Target, a DUF4142 domain-containing protein from Hyphomicrobiales: MSRTPHLPRLATAAVLALGIAAGPMPLAAQPQTQPPTQAPVTGSLSGTAFVEQAGTSGLFEIEAAKLARDKSTSSAIRAFADEMIKDHQAMAADLKAATGQARGEFTLPGQLTPTRQTLMDRLTAEPKGAGFDRLYVETQIQAHRAAVGIFTAYASDGDQTALRAFAERYVPLLQTHLDHALALKG

Starting design, an 87-residue minibinder: DDEEELEEEAEKIIKELMEAADRLAKGEDKEENKAKIKELVKKLKELEKKSPNIVKDTYERDEDGEKIPISVLPILEFFSTLFKAAR

Computed backbone of the complex, before any changes:
């Protein structure tokens, strides 16, 4: 049995990854809904899951960076945090635009997942100083490794053309963020 | 004890997942690393069927600091979410 519930449930995060088979309406009159056999979805990775995770990660990056601006005494970390706020706000706006171009209904998350909230709570509780700085920088490294990997994977195998284009557009910026975070660790 | 063996297995899987994610982020062997990540997430799901909360229990925070590198939770959530729709 579980001993102590401390962390978000990683593999039990309930994200409904629905592949949406967006079939165009056939132009020809169809005696039956012959399917356009389900219009081919261009990949196996769910746009719904991508939007949810990219959206909540952007929310986390902005809030964590605001906290770092207040709690870090390192000018390099505060400059990195300013970069995170600016760039992730722009990405969030572009993600919203991309969902408007995608097939189907996509809802941008308005709040952190339980996993991201747990991490945010831990950053909030960490005292100002070197411990906060180390936790923040390590968090940024791992989050951006994940983001580069996921955006690269979705750009290659995602099921929504507009969201794939968004992911592909932002891989270089996320890589730059990762390089900057790695430089902060030394 | 059996729970300890499952925790060691989960730890190994998570470490391999982090390594594959790092290689994917660097653009190395993209298709191989995507496939490896998918396989590793599947293995972790199978472990959770045997012992619910095994991932959380493996990475539980101790009283003196982090037993679990809490910083890795976002990467695990991303990959679990995106590759859960196994097809």
């Amino acid at each position: 049995m579980s001993r102590t519930p401390h962390l978000p449930r990683l593999a039990t995060a309930a994200v409904l990854a629905l592949g949406i088979a967006a079939g165009p309406m056939p132009l020809a009159a169809q005696p039956q809904t012959q399917p356009p056999t389900q219009a081919p979805v261009t990949g196996s990775l769910s746009g719904t899951a991508f939007v949810e995770q990219a959206g909540t990660s952007g929310l986390f990056e902005i809030e964590a960076a605001k906290l770092a601006r207040d709690k870090s005494t390192s000018s390099a970390i505060r400059a990195f945090a300013d970069e995170m706020i600016k760039d992730h706000q722009a990405m969030a706006a572009d993600l919203k635009a991309a969902t408007g171009q995608a097939r189907g209904e996509f809802t941008l998350p308005g709040q952190l997942t339980p996993t991201r909230q747990t991490l945010m709570d831990r950053l909030t509780a960490e005292p100002k100083g070197a411990g906060f700085d180390r936790l923040y920088v390590e968090t940024q490294i791992q989050a951006h490794r994940a983001a580069v990997g996921i955006f690269t994977a979705y750009a290659s195998d995602g099921d929504q053309t507009a969201l794939r284009a968004f992911a592909e557009r932002y891989v270089p910026l996320l890589q730059t963020h990762l390089d900057h975070a790695l430089a902060l660790k030394g | 004890d059996d729970e300890e063996e499952l925790e060691e297995e989960a730890e190994k899987i998570i470490k391999e997942l982090m390594e594959a994610a790092d290689r994917l982020a660097k653009g190395e062997d993209k298709e191989e690393n995507k496939a490896k990540i998918k396989e590793l997430v599947k293995k972790l799901k199978e472990l959770e069927k045997k012992s619910p909360n095994i991932v959380k229990d493996t990475y539980e925070r101790d009283e003196d600091g982090e037993k679990i590198p809490i910083s890795v939770l976002p990467i695990l959530e991303f990959f679990s979410t995106l590759f859960k729709a196994a097809r």

The site was largely helical. The binder's fourth helix lay across target F50, Q53, T115, R116, L119 and I150, while its first two helices met the target from R145 to A153. All structures and binding effects here were computed, and none was tested experimentally.

## Round 1

A25→T and E60→Q ranked lower than the starting design. In helix 1, A25 had rested against target R145 and V148, where a branched, polar threonine may fit poorly. Loop residue E60 had no lasting contact. The variant could not be placed reliably.

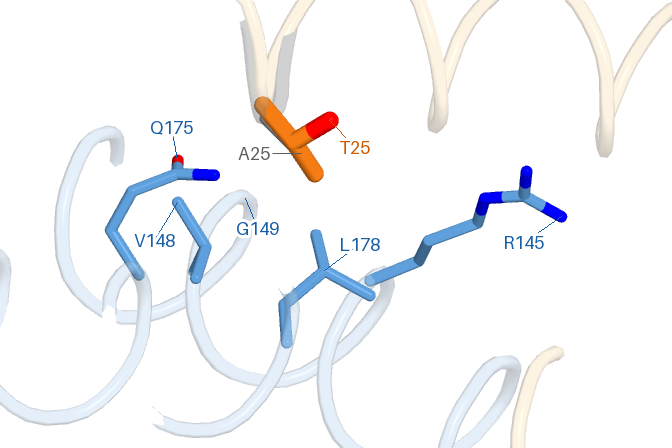
A25→T overlaid on the earlier pose near target R145 and V148, with the old side chain gray, the new one orange and target residues blue. Dashes in these pictures mark polar contacts in a single prediction; the description keeps to bonds found in a majority of the models.

## Round 2

The calculation disfavored L73→F with P74→S. These helix 4 residues had supplied nonpolar contact, L73 to target T115 and P74 to R116 and L119. Added bulk or polarity may have interfered, but the new pose was uncertain.

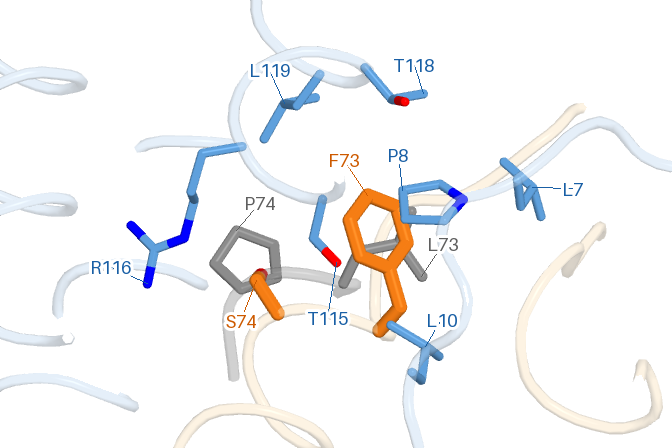
L73→F and P74→S overlaid on the earlier pose near target T115, R116 and L119.

## Round 3

L73→P with P74→A ranked about level and was not kept. P73 only grazed target T115, and A74 grazed T115 and R116. The binder shifted, and new contacts, including a hydrogen bond from its E60 to target Q142, may have compensated.

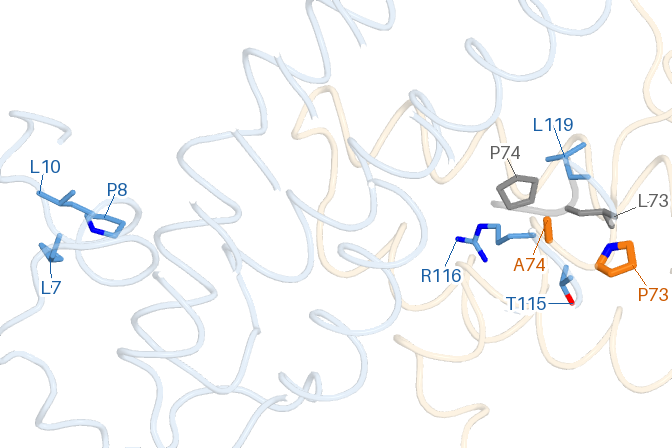
L73→P and P74→A beside target T115, R116 and L119.

## Round 4

T81→Y and F83→M, both in helix 4, were predicted to weaken binding. T81 had met target A49 and Q53, and F83 had touched L45. Tyrosine adds a large ring and methionine removes one, but no dependable pose showed which mattered.

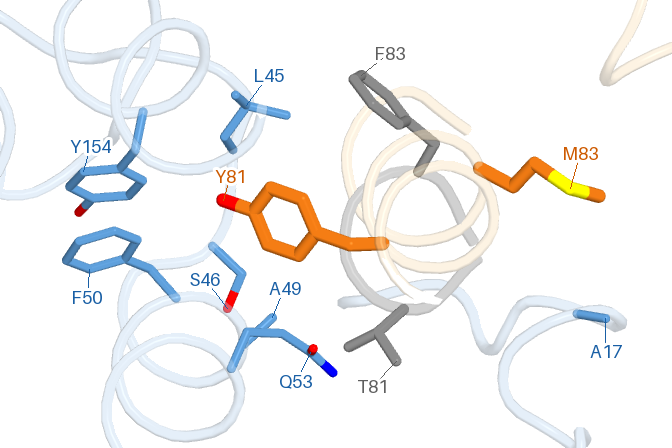
T81→Y and F83→M near target L45, A49 and Q53.

## Round 5

A25→L with F83→V ranked lower. Leucine may have crowded target R145 and V148, or the short valine may have lost phenylalanine's reach to target L45. The binder's placement was too uncertain to tell.

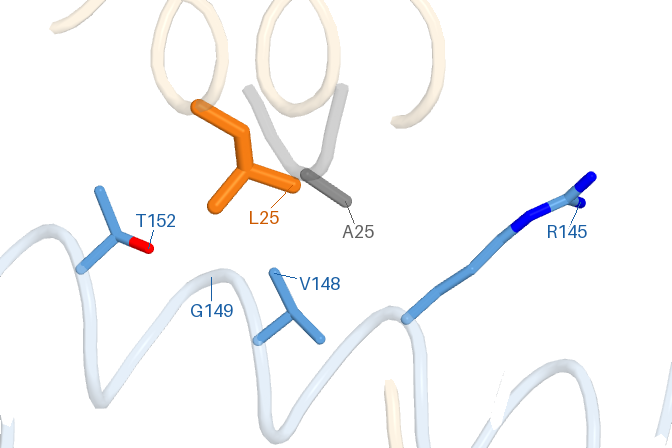
A25→L near target R145, V148 and G149.

## Round 6

K56→M with E77→H was disfavored, and its pose was unreliable. K56, in helix 3, had no stable contact. E77, in helix 4, had formed a hydrogen bond to target T113 and a salt bridge with R116, a charge pairing that a mostly neutral histidine cannot supply.

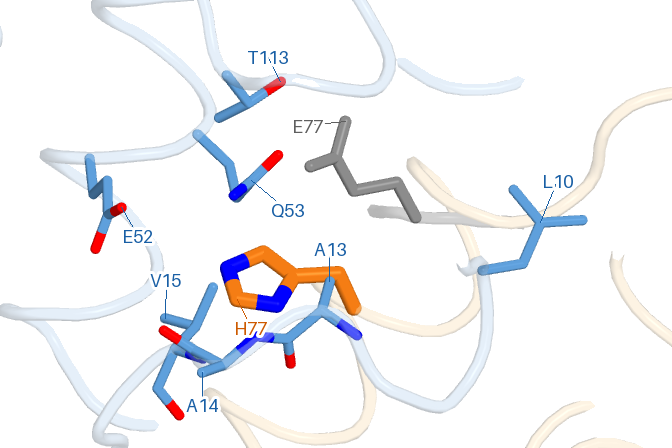
E77→H overlaid on the earlier pose near target Q53 and T113.

## Round 7

With E48→I in helix 2 and L76→M in helix 4, the design was predicted to bind more weakly. Neither original residue had consistently touched the target, and no clear pose emerged, so contacts did not explain the result.

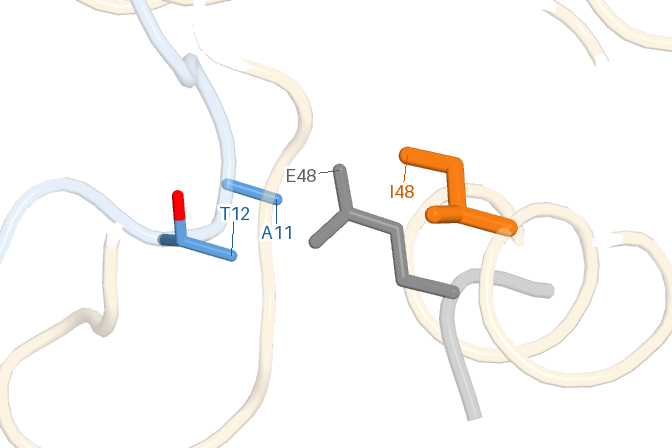
E48→I overlaid on the earlier pose near target A11 and T12.

## Round 8

D22→E and E77→Y ranked lower, with no trustworthy pose. In helix 1, D22 had formed a salt bridge with target R145, and glutamate retained that charge. Tyrosine removed the charge facing target R116, making it the likelier, though unproven, cause.

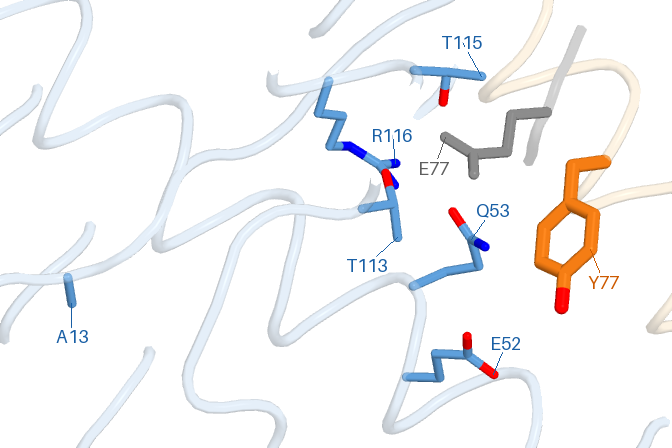
E77→Y near target Q53, T113 and R116.

## Round 9

The calculation favored K45→E with R87→S, and this became the running best. Binder position 45, in helix 2, had no lasting contact before or after, and the terminal serine lost arginine's faint touch on target S44. The pose shifted: binder P74 gained a backbone hydrogen bond to target R116, while D22 lost its salt bridge. Both substitutions made the binder more negative, but the contacts offered no clear explanation.

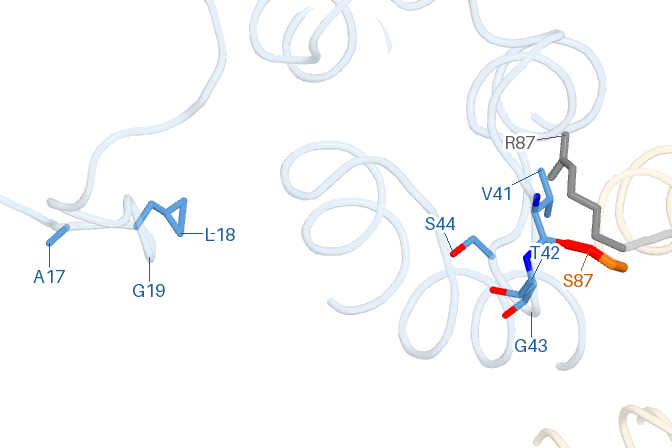
R87→S near target T42, G43 and S44.

## Round 10

K34→I with L82→F was predicted to bind far more tightly and replaced the running best. In helix 4, F82 kept leucine's contacts with target L45, F50 and I150 and also reached A49 and Y154, suggesting that the ring filled this hydrophobic patch better. In helix 2, I34 gave up lysine's salt bridge with target D157 and only brushed A153.

As the binder shifted, its D22 paired with target R145 again, and its E31 and E60 moved away from like-charged target D157 and E138. Neither substitution was tested alone.

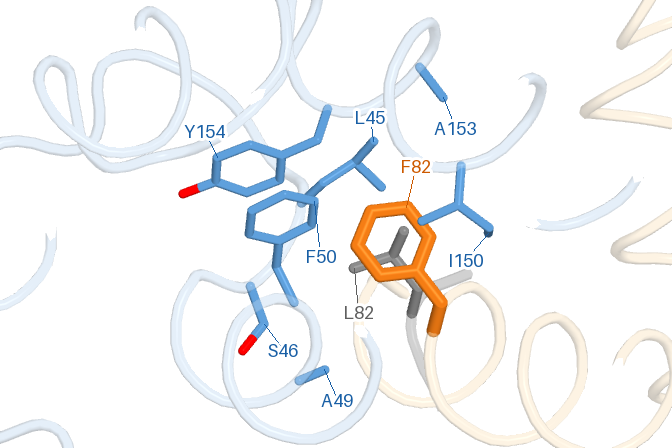
L82→F among target L45, A49, F50, I150 and Y154.

## Round 11

I75→V and F78→Q, both in helix 4, ranked below the running best. V75 kept contact with target Q142 and added A146. F78 had spanned target Q53, S57, A146, A147 and I150; glutamine hydrogen-bonded to S57 but left the alanines. Elsewhere, binder K30 lost its hydrogen bond to target S156.

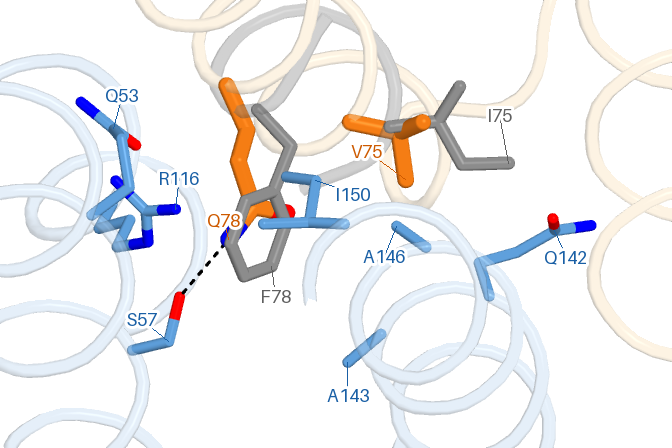
I75→V and F78→Q near target Q53, S57, Q142, A146 and I150.

## Round 12

The calculation strongly disfavored K30→V with F78→Q. In helix 2, valine could not reproduce lysine's hydrogen bond to target S156 and only skimmed D157. Q78 hydrogen-bonded to target Q53, S57 and the A143 backbone but lost I150, while binder I70 left target L119 and R122. The new polar contacts apparently did not cover these losses.

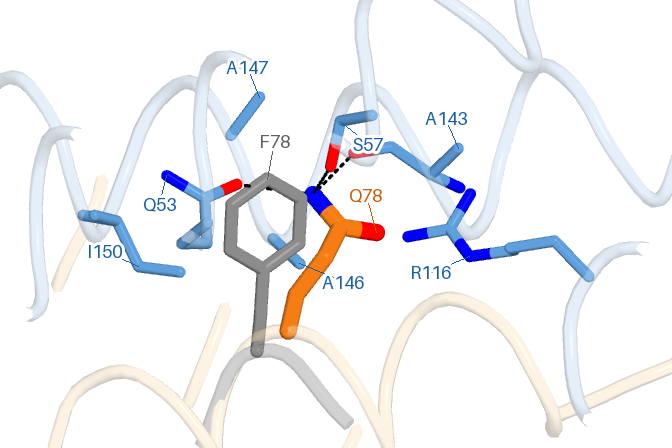
F78→Q near target Q53, S57, A143 and I150.

## Round 13

A25→Q with F82→V ranked much lower. Q25 left target R145 and reached L178 and Q175, hydrogen-bonding to the latter. V82 lost target F50 and Y154, consistent with that patch preferring a large side chain, although Q25 may have shared responsibility.

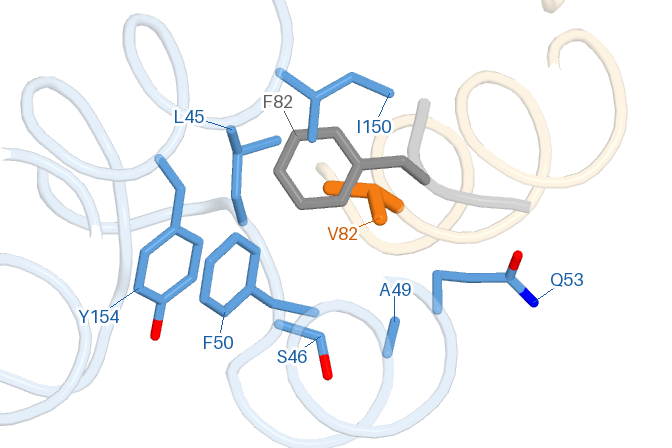
F82→V among target L45, F50, I150 and Y154.

## Round 14

Much weaker binding was predicted for M18→H with L24→Y, both in helix 1. M18 had lightly touched target Q142, and L24 had lain against G149. Glycine lets a partner approach the backbone closely, perhaps leaving no room for tyrosine, but the new pose was unresolved.

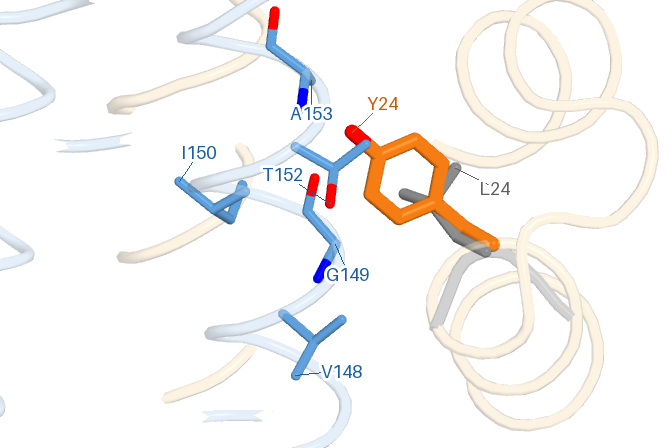
L24→Y overlaid on the earlier pose near target G149, T152 and A153.

## Round 15

E48→V with F78→Q left the ranking about unchanged and was not kept. Binder position 48 still had no stable contact. Q78 lost target I150 but touched Q53 and A146 and hydrogen-bonded to the A143 backbone. In the shifted pose, binder M18 gained target Q142 and R145, and K30 lay against S156. Glutamine's cost thus seemed to depend on the accompanying changes.

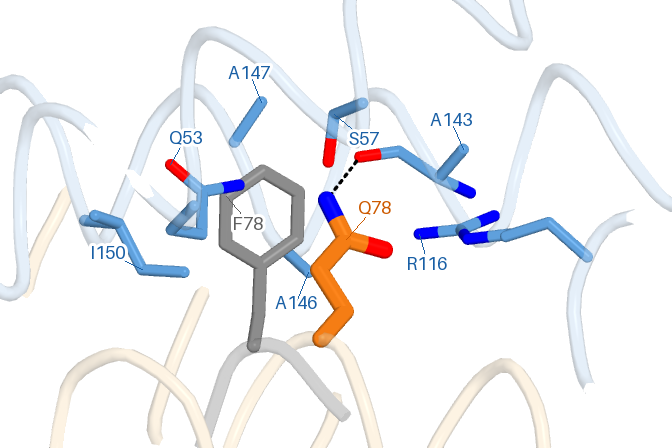
F78→Q near target Q53, A143 and A146.

## The resulting design

The best design came from round 10, carried K34→I, K45→E, L82→F and R87→S, and ranked far above the start, with a confidently modeled interface.

Final sequence: DDEEELEEEAEKIIKELMEAADRLAKGEDKEENIAKIKELVKKLEELEKKSPNIVKDTYERDEDGEKIPISVLPILEFFSTFFKAAS

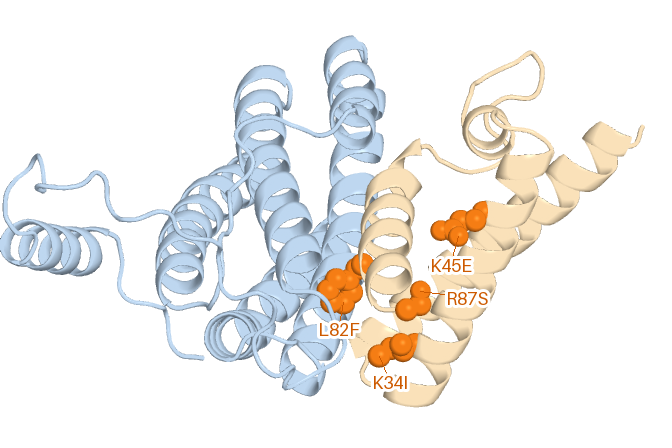
The final complex, with the target pale blue, the binder pale orange and side chains differing from the start as orange spheres.

## What the target wanted

The predictions favored a hydrophobic face on binder helix 4: aromatic F82 against target F50, I150 and Y154, flanked by F79 and F83, with I70, L73 and P74 around target L119. Phenylalanine was the safer choice at binder position 78, where glutamine at best broke even. Around this core, they favored acidic binder residues at 77 and 22, opposite target R116 and R145, and K30 within reach of target S156.

Every variant that enlarged binder A25, replaced E77 or F83, put tyrosine at 24 or 81, or put valine at 30 or 82 ranked lower. These are changes to avoid, with the caveat that each was tested alongside another substitution.